# Editing a helical minibinder against a bacterial S4 domain protein

The target is a bacterial protein containing an RNA-binding S4 domain.

Target sequence: MTDFTRDSTNDVHHAGVQAEREKAVTAREVVLEKQPVELYKVLKFEAMVHSGGMAKHVIEAGEVLVNGEVETRKRRKMVAGDSIAFNGECIRLVAKAD

The site comprises helical residues Tyr40, Lys41, Lys44, Phe45 and Glu46, loop residues Ala47, Val49 and His50, and strand residues Arg28 and Val30. The 68-residue binder faces it with two helices.

Starting binder: SMSRREKMMLKQIMYYLNIIRKILRKLIKIYPSKELMEMEKIAKKIYMRLDSIIEAEEEEEEEEAQNQ

The predicted pose of the binder on its target:
């Protein structure tokens, strides 16, 4: 079993408090093709987790912030304007332009 | 309808697609490239299409299980 990337290890191990502040400033924008969309699906679609099972697990474990507060409802309906933070990564959901 | 093995294979493809996308995003941060950015977008589209197929199969199975 070869861990080709080591990326998950390198990306997160020194990112604690600084990542929280930098997330608020440098959040990646994600265009929602349709809304609402369930929180766990956003994590899947944005490759913030490797599987749907992991998405549900990390949400229920309290590891995911929505709009700066812990969210444990995996099926929370997400809309444009919402932000999600997990594992040192932050995204801001935006509406699709017509 | 899709067999259990076929669903498992599609989920495995989706799993590796997201690993590839994370690698692509890291590479794009180091070597910004319009082509690499487009490849990551294509991978996301493929992922979402596969997820739609699996979600539709699971929704159909739930409806059939509820019929008496």
């Amino acid at each position: 079993m070869t861990d080709f990337t080591r990326d998950s290890t390198n990306d997160v191990h020194h990112a604690g408090v600084q990542a929280e502040r930098e997330k608020a400033v440098t959040a990646r924008e994600v265009v929602l093709e349709k809304q609402p969309v369930e929180l766990y699906k956003v994590l899947k679609f944005e490759a913030m987790v490797h599987s749907g099972g992991m998405a549900k697990h990390v949400i229920e474990a309290g590891e995911v912030l929505v709009n700066g507060e812990v969210e444990t409802r995996k099926r929370r309906k997400m809309v444009a304007g919402d932000s999600i933070a997990f594992n040192g990564e932050c995204i801001r959901l935006v509406a699709k332009a017509d | 309808s899709m067999s259990r093995r076929e669903k498992m294979m599609l989920k495995q493809i989706m799993y590796y697609l997201n690993i590839i996308r994370k690698i692509l995003r890291k590479l794009i941060k180091i070597y910004p490239s319009k082509e690499l950015m487009e490849m990551e977008k294509i991978a996301k589209k493929i992922y979402m299409r596969l997820d739609s197929i699996i979600e539709a199969e699971e929704e159909e199975e739930e409806e059939e299980a509820q019929n008496q």

All structures and binding effects described here are computed, not measured. Every edit is in the binder, and each mutant is compared with the parent sequence, the best design up to that point.

## 1. I19H and R21F

For the I19H/R21F mutant, predicted affinity declines sharply. In the parent's first helix, Ile19 rests against target His50, while Arg21 hydrogen-bonds to the backbone of target Phe45 and contacts Ala47. The mutant cannot be placed reliably, so neither edit can be singled out.

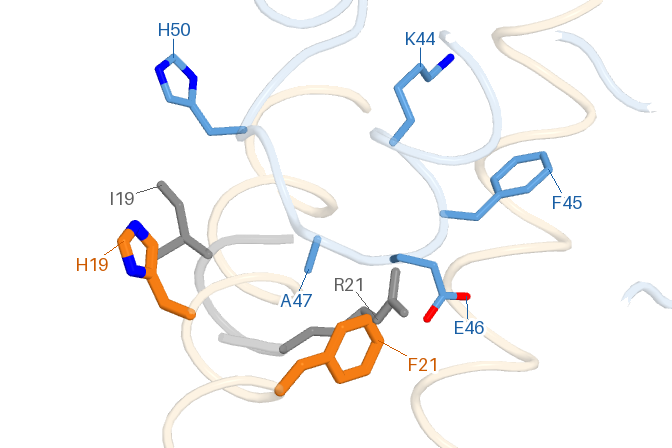
R21F and I19H near target Phe45, Ala47 and His50, with old side chains gray, new ones orange and target residues blue. Throughout, dashed lines are the polar contacts of just the one model drawn; the text goes by what most predictions agree on, which may be fewer bonds.

## 2. N18F and R21Q

The binder bearing N18F and R21Q is predicted to engage the target about as tightly as the parent. Phe18 trades Asn18's hydrogen bonds to the target backbone at Lys44 and Val49 for packing against Val49 and His50. Gln21 loses the bond to Phe45, and both positions still touch Ala47. Elsewhere, binder Glu55 gains a hydrogen bond to target Tyr40 and binder Ile19 leaves His50. These gains and losses may cancel.

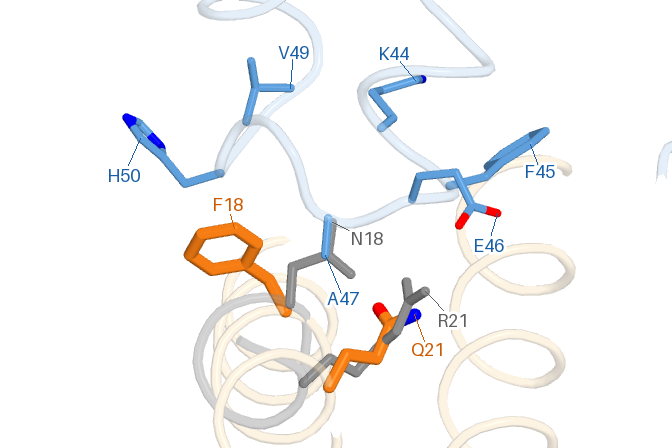
N18F and R21Q beside target Lys44, Phe45, Ala47, Val49 and His50.

## 3. I19M and K26Q

When I19M and K26Q are introduced, the modelled complex is about as tight as before. Met19 gives up the contact with target His50, and first-helix position 26 has no lasting contact as either lysine or glutamine. Packing from Ile19 therefore appears dispensable.

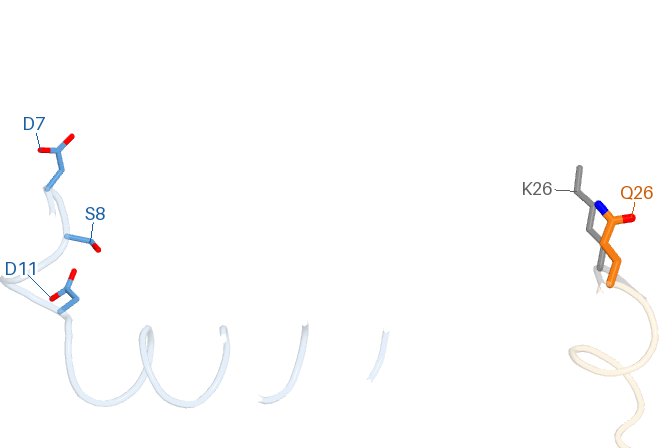
K26Q with target Asp7, Ser8 and Asp11.

## 4. Y15T and M48W

With Y15T and M48W swapped in, the design is predicted to be a much weaker binder. The parent packs first-helix Tyr15 against target His50 and second-helix Met48 against target Phe45. The mutant has no dependable binding geometry, so the smaller threonine and the bulkier tryptophan are both possible causes.

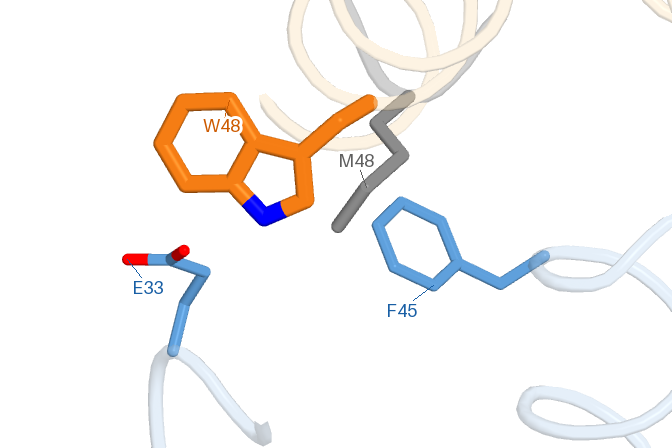
M48W near target Glu33 and Phe45.

## 5. R25M and Y47W

The binding prediction for R25M with Y47W is a large loss. First-helix Arg25 hydrogen-bonds to the backbone of target Glu46, despite lying near the like-charged Arg28. Second-helix Tyr47 lies against target Lys44 and Phase-mate Phe45. Methionine cannot donate that bond and tryptophan may fit poorly, but the mutant's placement is too uncertain to tell.

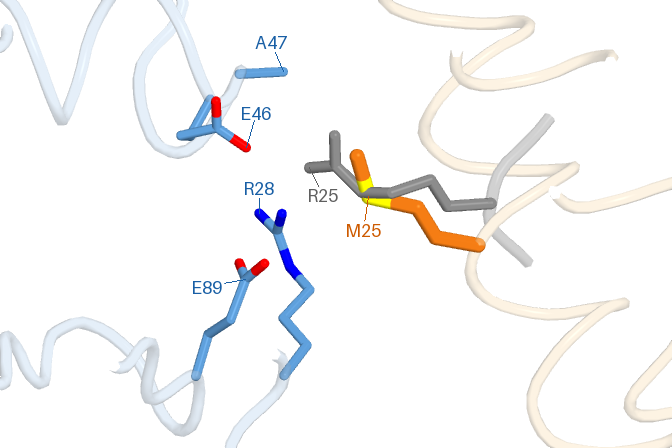
R25M among target Arg28, Glu46, Ala47 and Glu89.

## 6. Y47E and M48F

For the Y47E/M48F mutant, computed affinity drops steeply, and no clear binding mode emerges. Both original residues pack against target Phe45. Glutamate puts a charge beside that nonpolar ring, while phenylalanine is bulkier and stiffer than methionine, so either could disturb the patch.

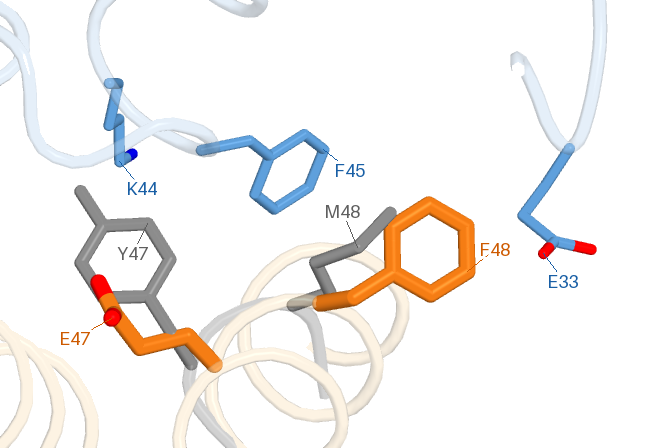
M48F and Y47E near target Glu33, Lys44 and Phe45.

## 7. Y15T and K26R

The binder bearing Y15T and K26R is expected to hold the target about as well as the parent. Thr15 still contacts target His50 and adds a hydrogen bond to its backbone, while Arg26 forms no stable contact. Tolerance of Y15T here points to M48W as the likelier problem in mutant 4.

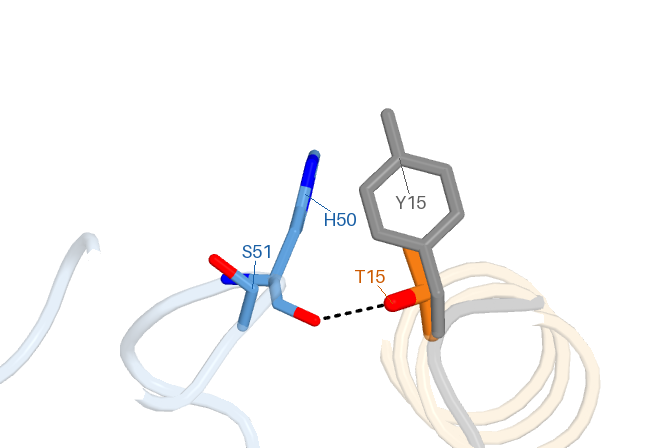
Y15T beside target His50 and Ser51.

## 8. R25E and E55S

When R25E and E55S are introduced, the predicted complex is far weaker and its arrangement uncertain. Glutamate at 25 could attract target Arg28, but it cannot donate arginine's hydrogen bond and may repel target Glu46. Serine shortens second-helix Glu55, which only grazes target Tyr40 and Lys41 in the parent.

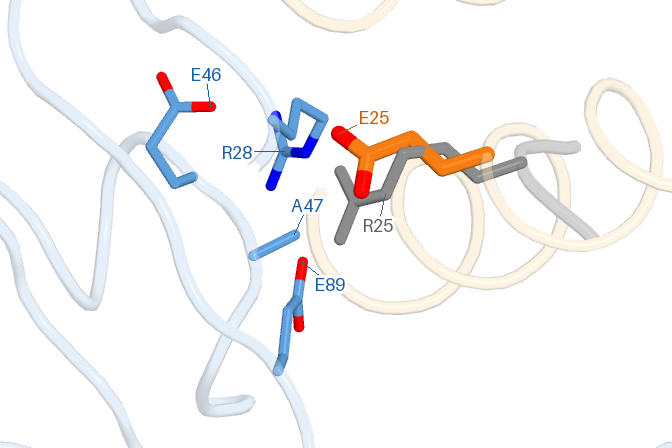
R25E, overlaid on the parent's pose, with target Arg28, Glu46, Ala47 and Glu89.

## 9. R21V and E55A

Swapping in R21V and E55A gives a much poorer predicted binder, with no settled position on the target. Valine cannot make Arg21's hydrogen bond to the target Phe45 backbone, although mutant 2 tolerates losing it. Valine's short, branched shape or the removal of Glu55's charge near target Lys41 may matter more.

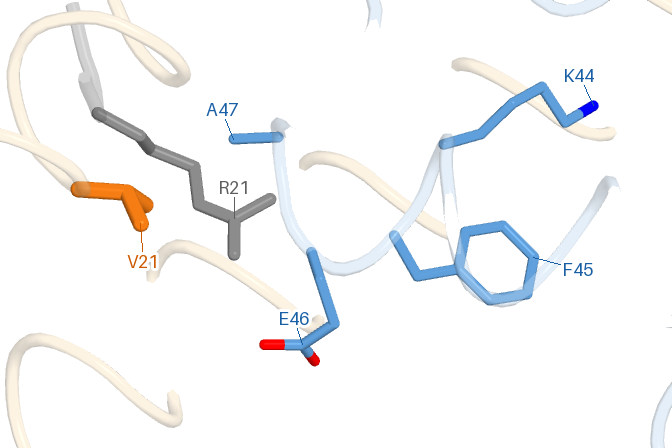
R21V near target Lys44, Phe45, Glu46 and Ala47.

## 10. D51W and E55Y

The computed result for D51W with E55Y is a large loss of binding. Second-helix Asp51 forms a salt bridge with target Lys44 and touches Phe45. The edits replace two acids near target lysines with bulky, neutral rings, plausibly spoiling the charge match, though the new contacts cannot be resolved.

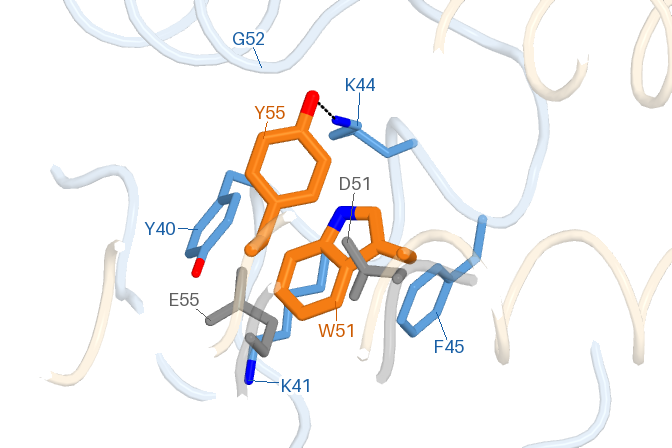
D51W and E55Y facing target Tyr40, Lys41, Lys44 and Phe45.

## 11. I23R and K44A

For the I23R/K44A mutant, predicted affinity falls markedly, and docking is unreliable. Alanine removes the salt bridge from the binder's second-helix Lys44 to target Glu46. First-helix Ile23 has no steady target contact, but a charge there could disturb the binder's own fold.

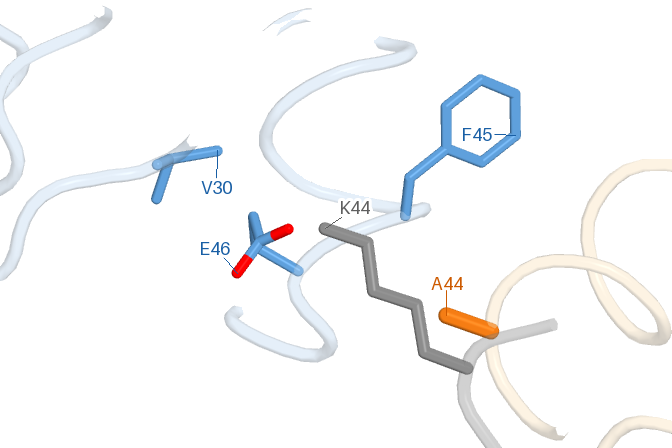
Binder edit K44A near target Val30, Phe45 and Glu46.

## 12. N18Q and R21M

The binder bearing N18Q and R21M is predicted to engage the target far more tightly than the parent. Gln18 keeps the hydrogen bonds to the target backbone at Lys44 and Val49, and the packing on Ala47. Met21 gives up arginine's contacts and only brushes Phe45, while binder Ile19 leaves His50. The longer amide may reach the backbone more comfortably, but these contacts do not account for the gain. Both edits enter the parent sequence.

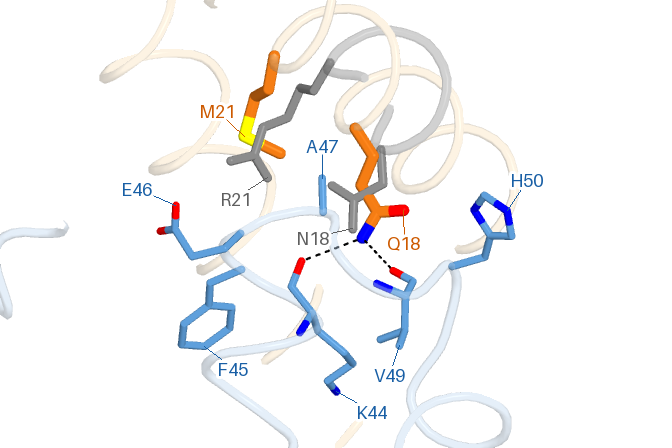
N18Q and R21M beside target Lys44, Phe45, Ala47 and Val49.

## 13. Q18L and R25K

When Q18L and R25K are introduced, the modelled complex is much weaker and poorly defined. Leucine cannot make Gln18's backbone hydrogen bonds, although Phe18 manages without them in mutant 2. In this parent, Arg25 packs against target Arg28 and holds Glu46 through both a backbone bond and a salt bridge. Lysine keeps the charge but may lack the necessary reach and flat guanidinium group.

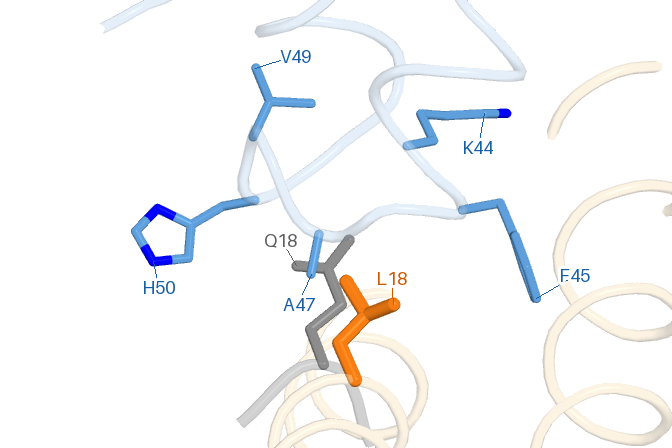
Q18L near target Lys44, Ala47, Val49 and His50.

## 14. M48I and R49K

With M48I and R49K swapped in, the design is predicted to be a stronger binder. Ile48 packs against target Phe45 as methionine does, and neighboring position 49 has no lasting target contact before or after. A compact, less flexible hydrophobic side chain may suit the ring, although the edits are not tested separately. Both are carried forward.

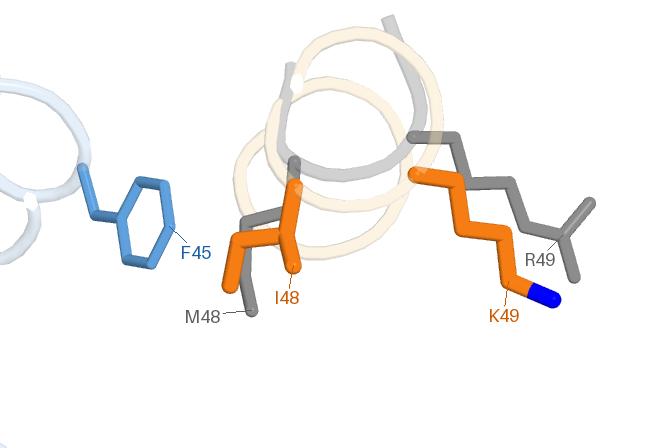
M48I and R49K with target Phe45.

## 15. I42K and S52E

The binding prediction for I42K with S52E is essentially no change. Both positions lie in the second helix, and neither holds the target in the parent. Lys42 remains unengaged and Glu52 merely skims target Lys34, apparently too lightly to matter.

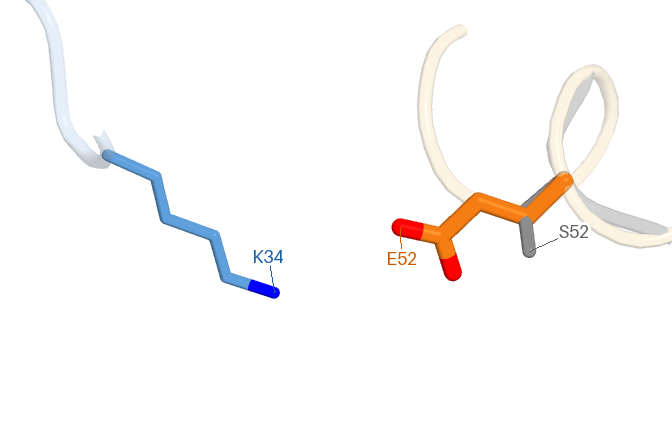
S52E near target Lys34.

## 16. M39A and E57A

For the M39A/E57A mutant, computed affinity holds roughly steady. Neither second-helix position makes a persistent target contact before or after shortening, which is consistent with both lying outside the interface.

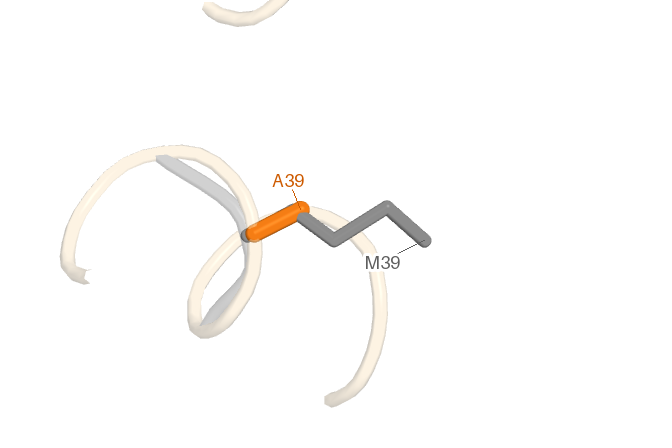
M39A, with no target residue close enough to draw.

## 17. M21L and R25W

The binder bearing M21L and R25W is predicted to engage the target far less tightly than the parent. Leu21 loses the faint contact with target Phe45. Trp25 packs against target Arg28, Glu46 and Ala47 but lacks arginine's hydrogen bond to the Glu46 backbone. Binder Lys22 gains a bond to the Ala47 backbone, and binder Lys44 and Glu55 pack on target Phe45 and Tyr40, respectively. These additions appear not to make up for the losses.

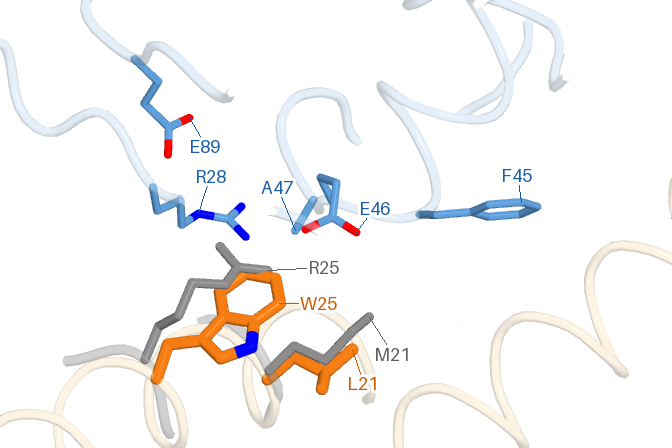
R25W and M21L among target Arg28, Phe45, Glu46 and Ala47.

## 18. R25H and I48T

When R25H and I48T are introduced, the predicted complex is far weaker, with no trustworthy orientation. Histidine is shorter than arginine and mostly neutral, so it may fail to hold target Glu46. Threonine is branched like isoleucine but offers target Phe45 a smaller, more polar surface.

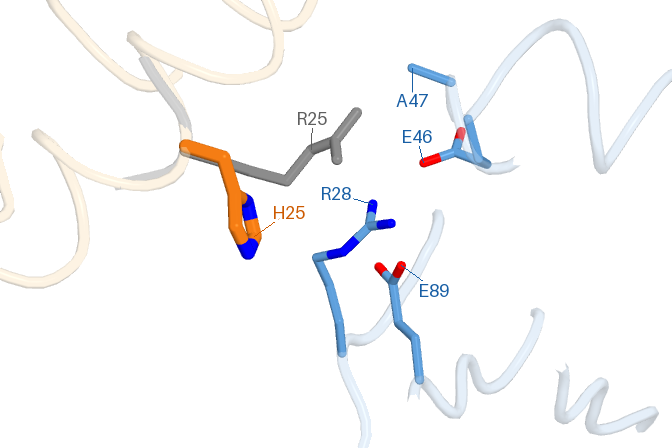
R25H, overlaid on the parent's pose, with target Arg28, Glu46, Ala47 and Glu89.

## The resulting design

The best design is mutant 14, which carries N18Q, R21M, M48I and R49K. Its predicted binding is far better than that of the starting binder, and its interface is modelled with confidence.

Final binder: SMSRREKMMLKQIMYYLQIIMKILRKLIKIYPSKELMEMEKIAKKIYIKLDSIIEAEEEEEEEEAQNQ

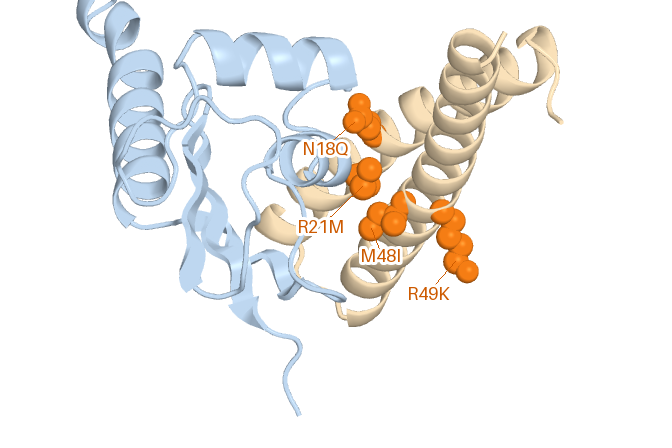
The final complex, with the target pale blue, the binder pale orange and side chains that differ from the start as orange spheres.

## What the target wants

On the binder's first helix, the predictions favor glutamine at 18 to bond with the target backbone at Lys44 and Val49, paired with methionine at 21. Binder Lys22 packs on target Ala47, and Arg25 bonds to the Glu46 backbone. Every mutant replacing Arg25 is predicted to bind far worse, though each also carries a second edit.

On the second helix, they favor Tyr47 and a medium-sized hydrophobic residue such as Ile48 against target Phe45. Complementary charges surround this patch: binder Lys44 pairs with target Glu46, Asp51 with target Lys44, and Glu55 with target Lys41 and Lys44 while also bonding to Tyr40.

Binder positions 26, 39, 42, 52 and 57 tolerate the edits tried. As far as paired edits can show, the predictions argue against replacing Arg25 or Tyr47, placing aromatic or polar residues at 48, and removing the binder's charges at 44, 51 and 55.